Target, the flagellar synthesis regulator FleN from Thermotogota: MPDQAEHLRKNEPNIISVLSGKGGVGKSVIAVNLSLALKEKGLRVLLLDADVGFGSVEILLGFMAPKTLKDFFKSNVRIEDIVFETKYGVDVLSSGIDMEDLILFNLGDRRRFFDEFARLLRKYDYLVIDFPPGYNENLDQFYIQSDFLILVTSPEPTSIINTYTLIKLLSVKGITPEEIFLVMNMVRNMKEGRLAADRLKRVVERFVGFTIKNYFVIKEDQVVQRSVFLQEPFVRSHSRSQPSLAIYGLREKILKEPVQKKGFLNKIRQMLGIG

Starting minibinder: DEEERRKKILEAFKEMMDELKKKYKKNKKIVELLEEHDELFELVVEFAGVEQYVEVVEAMEKSFKIQKKIYVGDDGELWEDFKKAMEKLLEKLQ

Modelled complex:
């Protein structure tokens, strides 16, 4: 019989999980703009909006998904029919459900989801997942099996605590410093950003025992606020702005890293209890 | 003044952590977790404003809760002890 785990690894995209320790740090803005920056390099990108709140991705990109995974599980809708092709060329899959609830569906629906999801992913070079804020134990296999972890934070003291905690929990699960890409967002100026990053680095070195190697600073900038209001990502409207240049730096670093495939789809299959 | 308030909260937090470390001294994982949170609090309060102390204490509580669950397991007594310590600290901030 063919080795299903090896086949899944060879046919899956690179997986980028976008995480934050708390809400209000601009996580979805980073996920959207990174996805578009990857698309600009000619890569095929699927953005999974897993934050079921107010649909931040829909707001940021100026669309309303007619169907979500909620509809998939309620009817015979195919997963490829719920993928929304945005006008910016990034495809979006809106969950519409809490992803930790996937295990609660019957075996037939879980198998149908997995088979269609795995088939869908073969069409893409990158899957970007925009998770709800915080560390969720019921979702951690999605984080742990990702190829890249984008951790979005801010210079506030509470954000430092929450981001440290997130990093420590990930490191216990075997995540290495090379897999972590820190984004220090919403800084007033570059000096504040460097100081906040240095504080977080010291905390992580002291209590987790490794050095954060990849970090990027994004200023609080009217360009970002304008992009949210106009529903036009700033990498499109203001490609030479500081926030855009930081996103491009993050993109280039991700593209240069060797990918050590972890078997994301195989682990999701196992998590869903399907053989 | 702000320096006095900072010293007071640092002393109060350390005292509470020392009491818990003494109570749980035979459990190495618990003592280590308490020591890490003691040191983390000191580092963060160093740059936080007085107006942020309540939010910092609440973030410390959240950090401890999830790390305790993962490192130590579901020890209800430790959680209640830590939660009570944080409640006392918040009362001192008023």
């Amino acid at each position: 019989m063919p080795d299903q785990a090896e086949h899944l690894r060879k046919n899956e995209p690179n997986i980028i999980s976008v995480l934050s320790g708390k809400g209000g740090v601009g996580k979805s803005v980073i996920a959207v703009n990174l996805s578009l920056a990857l698309k600009e390099k000619g890569l095929r990108v699927l953005l999974l909006d897993a934050d079921v709140g107010f649909g931040s991705v829909e707001i940021l990109l100026g669309f309303m998904a007619p169907k979500t995974l909620k509809d998939f599980f309620k009817s015979n809708v195919r997963i490829e029919d719920i993928v929304f092709e945005t006008k910016y060329g990034v495809d979006v899959l809106s969950s519409g459900i809490d992803m930790e609830d996937l295990i609660l569906f019957n075996l037939g629906d879980r198998r149908r989801f997995f088979d269609e999801f795995a088939r869908l992913l073969r069409k893409y070079d990158y899957l970007v997942i925009d998770f709800p804020p915080g560390y969720n134990e019921n979702l951690d296999q999605f984080y742990i099996q990702s190829d890249f972890l984008i951790l979005v934070t801010s210079p506030e003291p509470t954000s430092i605590i929450n981001t440290y905690t997130l990093i420590k929990l990930l490191s216990v699960k075997g995540i290495t410093p090379e897999e972590i890409f820190l984004v220090m967002n919403m800084v007033r100026n570059m000096k504040e950003g460097r100081l906040a990053a240095d504080r977080l680095k010291r905390v992580v070195e002291r209590f987790v025992g490794f050095t954060i190697k990849n970090y990027f600073v994004i200023k609080e900038d009217q360009v970002v606020q304008r992009s949210v209001f106009l529903q036009e990502p700033f990498v499109r409207s203001h490609s030479r702005s500081q926030p855009s240049l930081a996103i491009y730096g993050l993109r280039e670093k991700i593209l240069k890293e060797p990918v050590q495939k972890k078997g994301f789809l195989n682990k999701i299959r196992q998590m869903l209890g399907i053989g | 003044d702000e320096e006095e308030r900072r010293k007071k909260i640092l002393e109060a937090f350390k005292e509470m952590m020392d009491e818990l470390k003494k109570k749980y001294k035979k459990n190495k994982k618990i003592v280590e977790l308490l020591e890490e949170h003691d040191e983390l609090f000191e580092l963060v309060v160093e740059f936080a404003g007085v107006e942020q102390y309540v939010e910092v204490v609440e973030a410390m509580e959240k950090s401890f809760k999830i790390q305790k669950k993962i490192y130590v397991g579901d020890d209800g007594e430790l959680w209640e002890d830590f939660k009570k310590a944080m409640e006392k600290l918040l009362e001192k901030l008023q």

All structures and changes in binding described here were predicted computationally, not measured in experiments.

The first design carried Leu43→Phe in the binder's second helix, where leucine had rested against target Val203. Predicted binding improved, and this became the baseline. The ring reached target Ile160, Arg199 and Leu200, probably filling the space between two target helices better than leucine had.

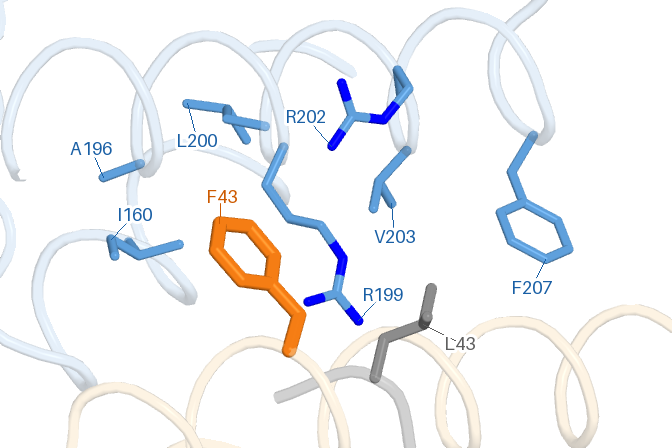
Leu43→Phe, with the old side chain gray, the new one orange and target residues blue, including Ile160, Arg199, Leu200 and Val203. Throughout, dashed lines are the polar contacts of just the one model drawn; the discussion ignores those that don't recur across predictions.

Next, Glu32→Phe in helix 2 came with Ser63→Asn and Gln67→Thr in helix 3. Glu32 had lacked a steady partner, while Ser63 had hydrogen-bonded to target Thr165 and Gln67 to target Lys168. The combination was predicted to be beneficial, and all three edits joined the baseline. Phe32 met target Phe207, Asn63 kept the bond to Thr165, and Thr67 lay against Lys168, which now hydrogen-bonded to binder Tyr71. The aromatic pairing may have helped, but no edit was tested alone.

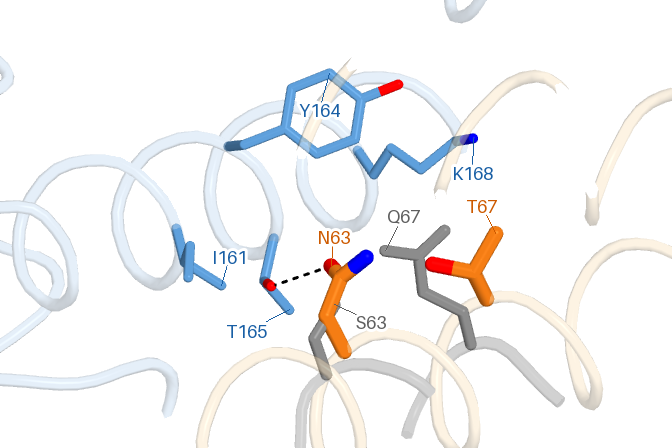
Ser63→Asn and Gln67→Thr beside target Ile161, Tyr164, Thr165 and Lys168.

Lys22→Glu reversed a charge in helix 1, at a position with no lasting target contact. Predicted binding was essentially unchanged, and the baseline kept lysine. Glutamate found no partner either, as expected away from the interface.

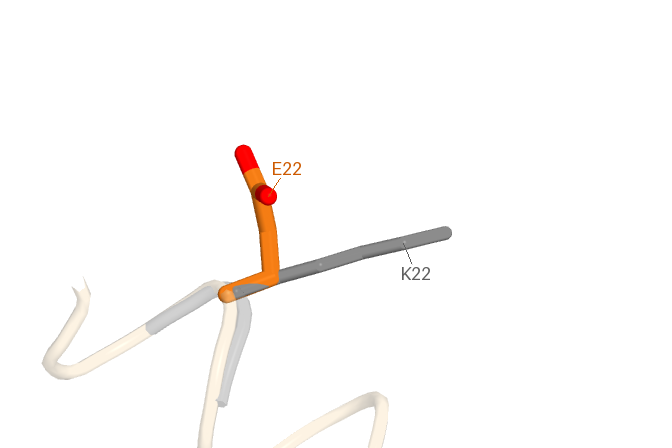
Lys22→Glu, with no target residue near enough to draw.

Glu36→Ala, Leu40→Phe and Phe47→Met all fell in helix 2. Glu36 had formed a salt bridge with target Lys168 and a hydrogen bond with target Tyr164. Leu40 had also touched Tyr164, and Phe47 had covered target Leu195 and Ala196. Predicted binding was greatly reduced, and the edits were dropped. Ala36 touched only target Phe207, Phe40 spread onto target Ile161 and Val203, and Met47 moved to target Ile160, while binder Phe43 lost target Ala196 and Leu200. Both the missing polar bonds and crowding by the new ring were plausible causes.

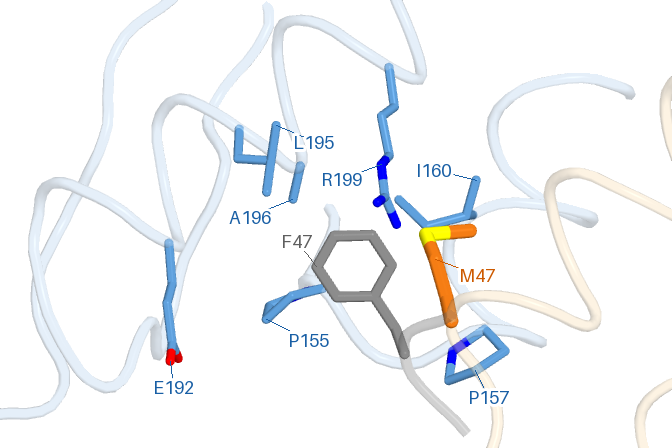
Phe47→Met among target Pro157, Ile160, Leu195 and Ala196.

Another design combined Glu36→Asn, Phe47→Leu and Glu55→Gln. Glu36 had held target Tyr164 and Lys168, Phe47 had met target Leu195 and Ala196, and Glu55 in helix 3 had sat near the like-charged target Glu156. The set was predicted to be strongly deleterious and was not kept. Leu47 touched target Pro157, but Asn36 and Gln55 made no stable contacts. Losing the Glu36 bonds may have outweighed any relief of repulsion.

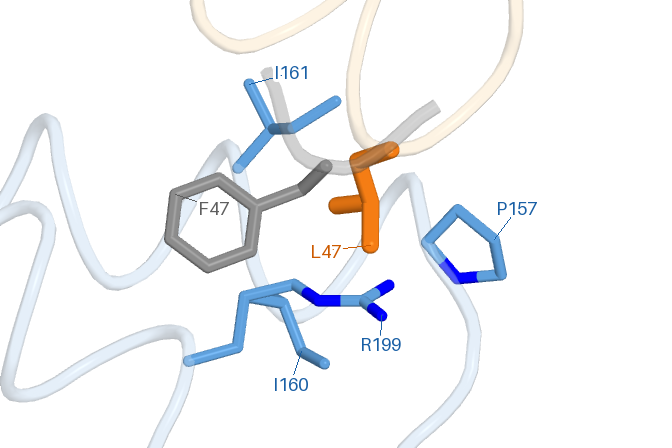
Phe47→Leu near target Pro157, Ile160 and Arg199, with the old binder overlaid on the new pose.

Val56→Ser changed a helix 3 residue that had leaned on target Pro157. Predicted binding was reduced, so valine stayed. Serine only grazed target Pro157 and Thr158, and binder Phe43, Val44 and Gln52 lost contacts with target Leu200, Ile160 and Glu156, respectively. Valine's compact, nonpolar side chain apparently helped seat the surrounding interface.

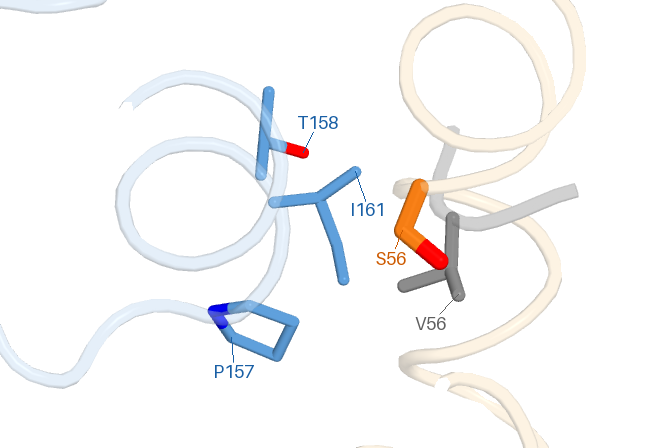
Val56→Ser facing target Pro157, Thr158 and Ile161.

Glu46→Gly, Phe47→Leu and Tyr71→Phe followed. Glu46 in helix 2 had formed a salt bridge with target Arg199, Phe47 had lain on target Leu195 and Ala196, and Tyr71 in helix 3 had hydrogen-bonded to target Lys168 and the Phe207 backbone. Together the edits were predicted to be neutral, and the baseline stood. Those polar bonds vanished, while Leu47 met target Pro157 and Phe71 touched target Lys168 and Val172. Either the bonds contributed little or the new packing compensated.

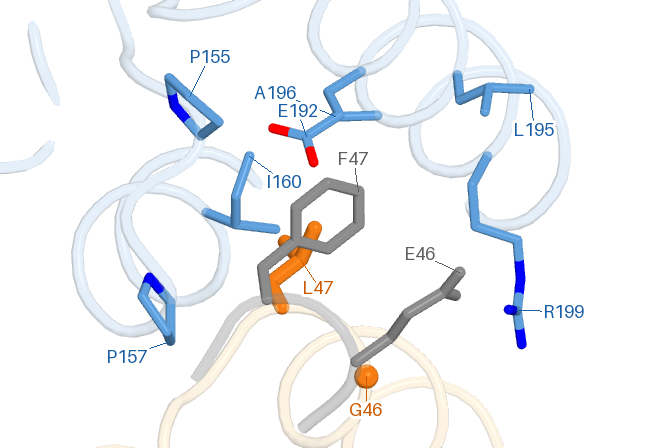
Phe47→Leu and Glu46→Gly with target Pro157, Leu195, Ala196 and Arg199.

Glu35→Arg and Glu39→Tyr in helix 2 were tried with Gln52→Met in helix 3. Both glutamates had touched target Phe207, and Glu39 had also reached target Val203 and paired with Arg206. Gln52 had hydrogen-bonded to target Glu156 and rested on Pro157. Predicted binding was sharply reduced, and the design was set aside. The binder could not be placed reliably, so its contacts offered no explanation. Removing negative charge near target Arg206 was one possible cause.

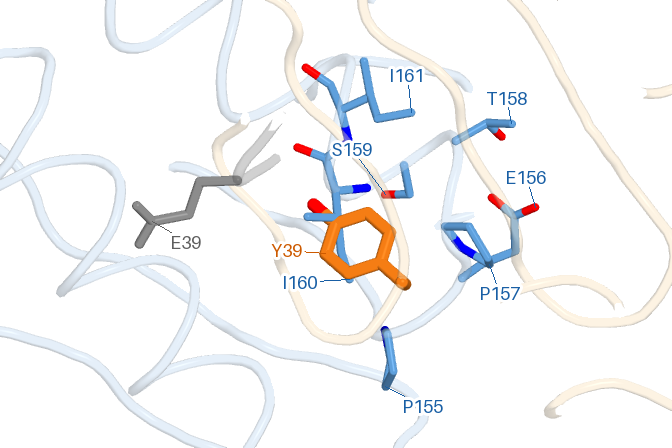
Glu39→Tyr with target residues Pro155 through Ile161, the variant overlaid on the earlier design's pose.

The next edits were Glu36→Lys, Val56→Thr and Met60→Phe. Glu36 had bonded to target Tyr164 and Lys168, while in helix 3 Val56 had contacted target Pro157 and Met60 target Ile161. The change was predicted to be highly deleterious and was discarded. No dependable binding arrangement emerged. Repulsion between the new lysine and target Lys168 was plausible, but could not be separated from the other edits.

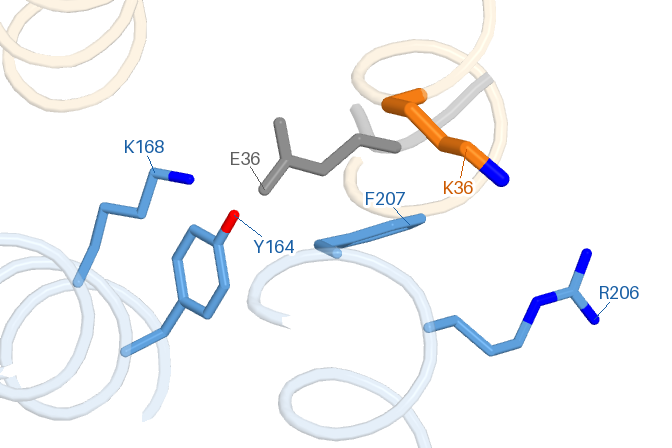
Glu36→Lys beside target Tyr164, Lys168, Arg206 and Phe207.

Glu36→Leu, Phe47→Tyr and Ala59→Leu replaced the polar partner of target Tyr164 and Lys168, the ring over target Leu195 and Ala196, and a small helix 3 residue against target Thr158 and Ile161. A large reduction in predicted binding left the baseline in place. Leu36 still touched target Tyr164 and Phe207, Tyr47 met target Pro155 and Ala196, and Leu59 kept alanine's partners. Nonpolar contact at position 36 probably could not replace the carboxylate, although extra bulk at position 59 may also have hurt.

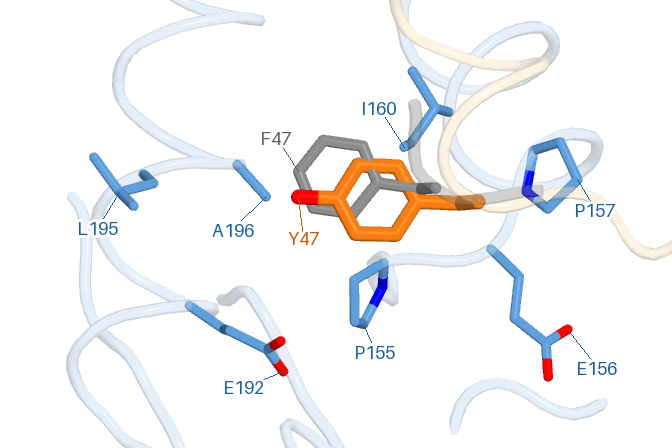
Phe47→Tyr near target Pro155, Pro157, Leu195 and Ala196.

Phe32→Trp, Glu39→Pro and Phe43→Tyr ran along helix 2. Phe32 had touched target Phe207, Glu39 had paired with target Arg206, and Phe43 had nestled among target Ile160, Ala196, Arg199 and Leu200. These edits were predicted to be severely deleterious, and none was retained. Trp32 lost its partner, Pro39 lacked the salt bridge, and binder Glu36 let go of target Tyr164. Tyr43 shifted toward target Val203 and hydrogen-bonded to the Arg199 backbone. Proline may have distorted the helix, and the hydroxyl may have suited the nonpolar pocket poorly.

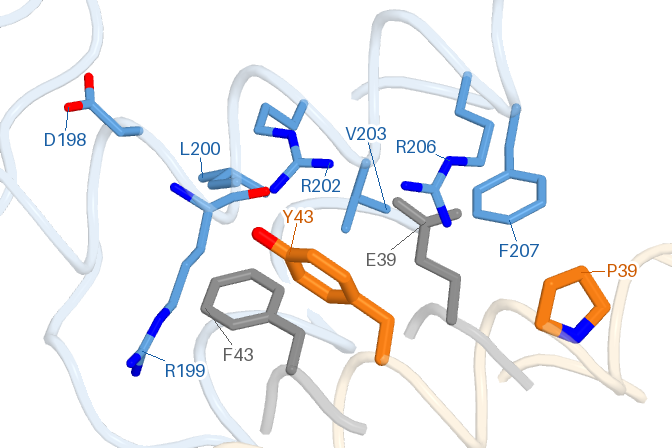
Phe43→Tyr and Glu39→Pro along target Arg199, Leu200, Val203, Arg206 and Phe207.

Phe47→Leu was then made alone, replacing the ring that had covered target Leu195 and Ala196. Predicted binding stayed about the same, and the baseline kept phenylalanine. Leucine settled on target Pro157, apparently an even trade of nonpolar contacts. The earlier loss with Glu36→Asn and Glu55→Gln was therefore unlikely to have come from this edit by itself.

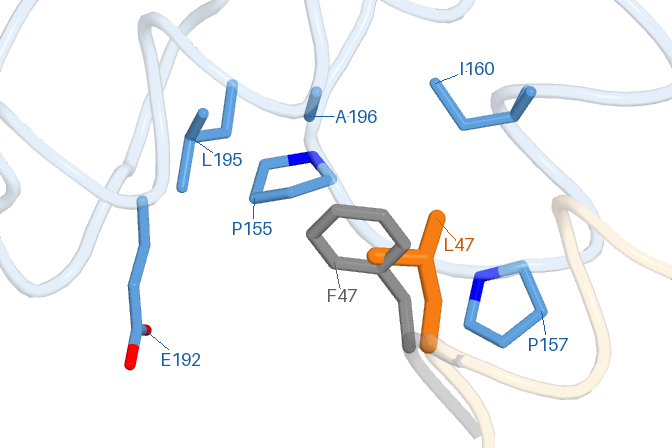
Phe47→Leu among target Pro155, Pro157, Leu195 and Ala196.

A further design joined Phe32→Trp, Glu42→Trp and Glu55→Thr. Phe32 had rested on target Phe207, Glu42 in helix 2 had only brushed target Arg199, and Glu55 had lain near target Glu156. Predicted binding was much reduced, and the baseline was retained. The binder shifted, with Trp42 against target Arg206 and Phe207 and neither Trp32 nor Thr55 in steady contact. The bulky rings may have pushed helix 2 out of position.

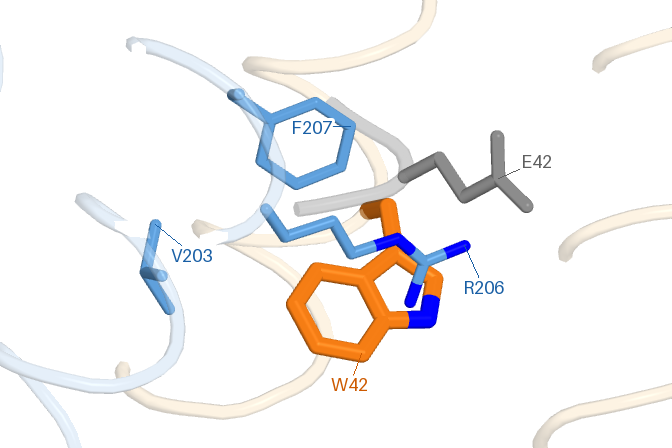
Glu42→Trp beside target Val203, Arg206 and Phe207, with the old binder overlaid on the new pose.

Phe32→Trp, Phe43→Tyr and Val56→Phe enlarged the residues that had met, respectively, target Phe207, the pocket around Leu200, and Pro157. The combination was predicted to be strongly deleterious and was not adopted. Trp32 kept its partner, but Tyr43 lost target Ala196 and Leu200, Phe56 moved to target Ile161, and binder Gln52 lost target Glu156 and Pro157. The larger side chains likely disturbed a close fit, though their separate effects were unresolved.

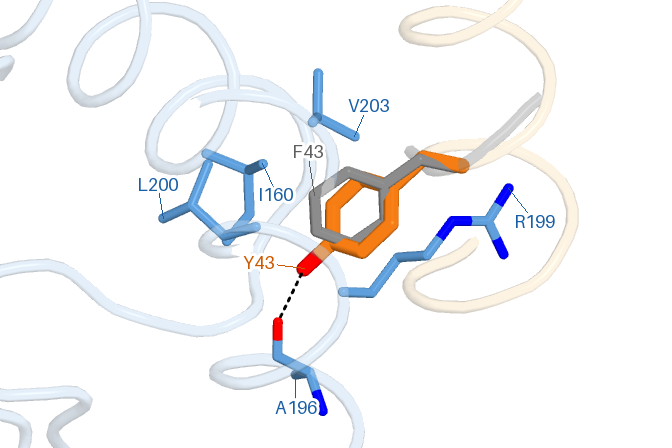
Phe43→Tyr among target Ile160, Ala196, Arg199, Leu200 and Val203.

The best design overall carried Glu32→Phe, Leu43→Phe, Ser63→Asn and Gln67→Thr. Its interface was modelled with confidence, and its predicted binding was improved over the start.

Final sequence: DEEERRKKILEAFKEMMDELKKKYKKNKKIVFLLEEHDELFEFVVEFAGVEQYVEVVEAMEKNFKITKKIYVGDDGELWEDFKKAMEKLLEKLQ

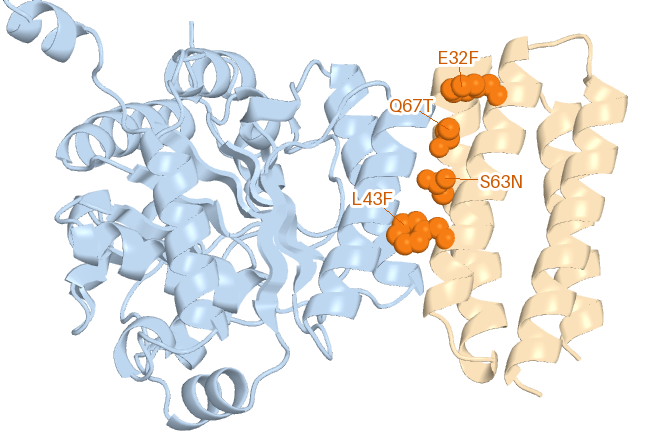
The final complex, with the target pale blue, the binder pale orange and side chains that differ from the start as orange spheres.

Overall, the predictions favored close nonpolar packing from binder helices 2 and 3, supported by well-placed acidic residues. The clearest evidence, from single edits, favored phenylalanine over leucine at position 43, in the target pocket of Ile160, Ala196, Arg199 and Leu200, and valine over serine at position 56, against target Pro157. Grouped edits suggested keeping Glu36 for target Tyr164 and Lys168, and Glu39 for target Arg206: every design that replaced either had much weaker predicted binding. Phe32 against target Phe207, Asn63 against Thr165 and Thr67 against Lys168 were favored as a set.

The predictions tolerated a charge reversal at binder position 22, leucine at 47 and, alongside that leucine, loss of the polar bonds at 46 and 71. They disfavored combinations that put tyrosine at 43, proline within helix 2, or bulkier side chains at 32, 40, 42, 56, 59 or 60.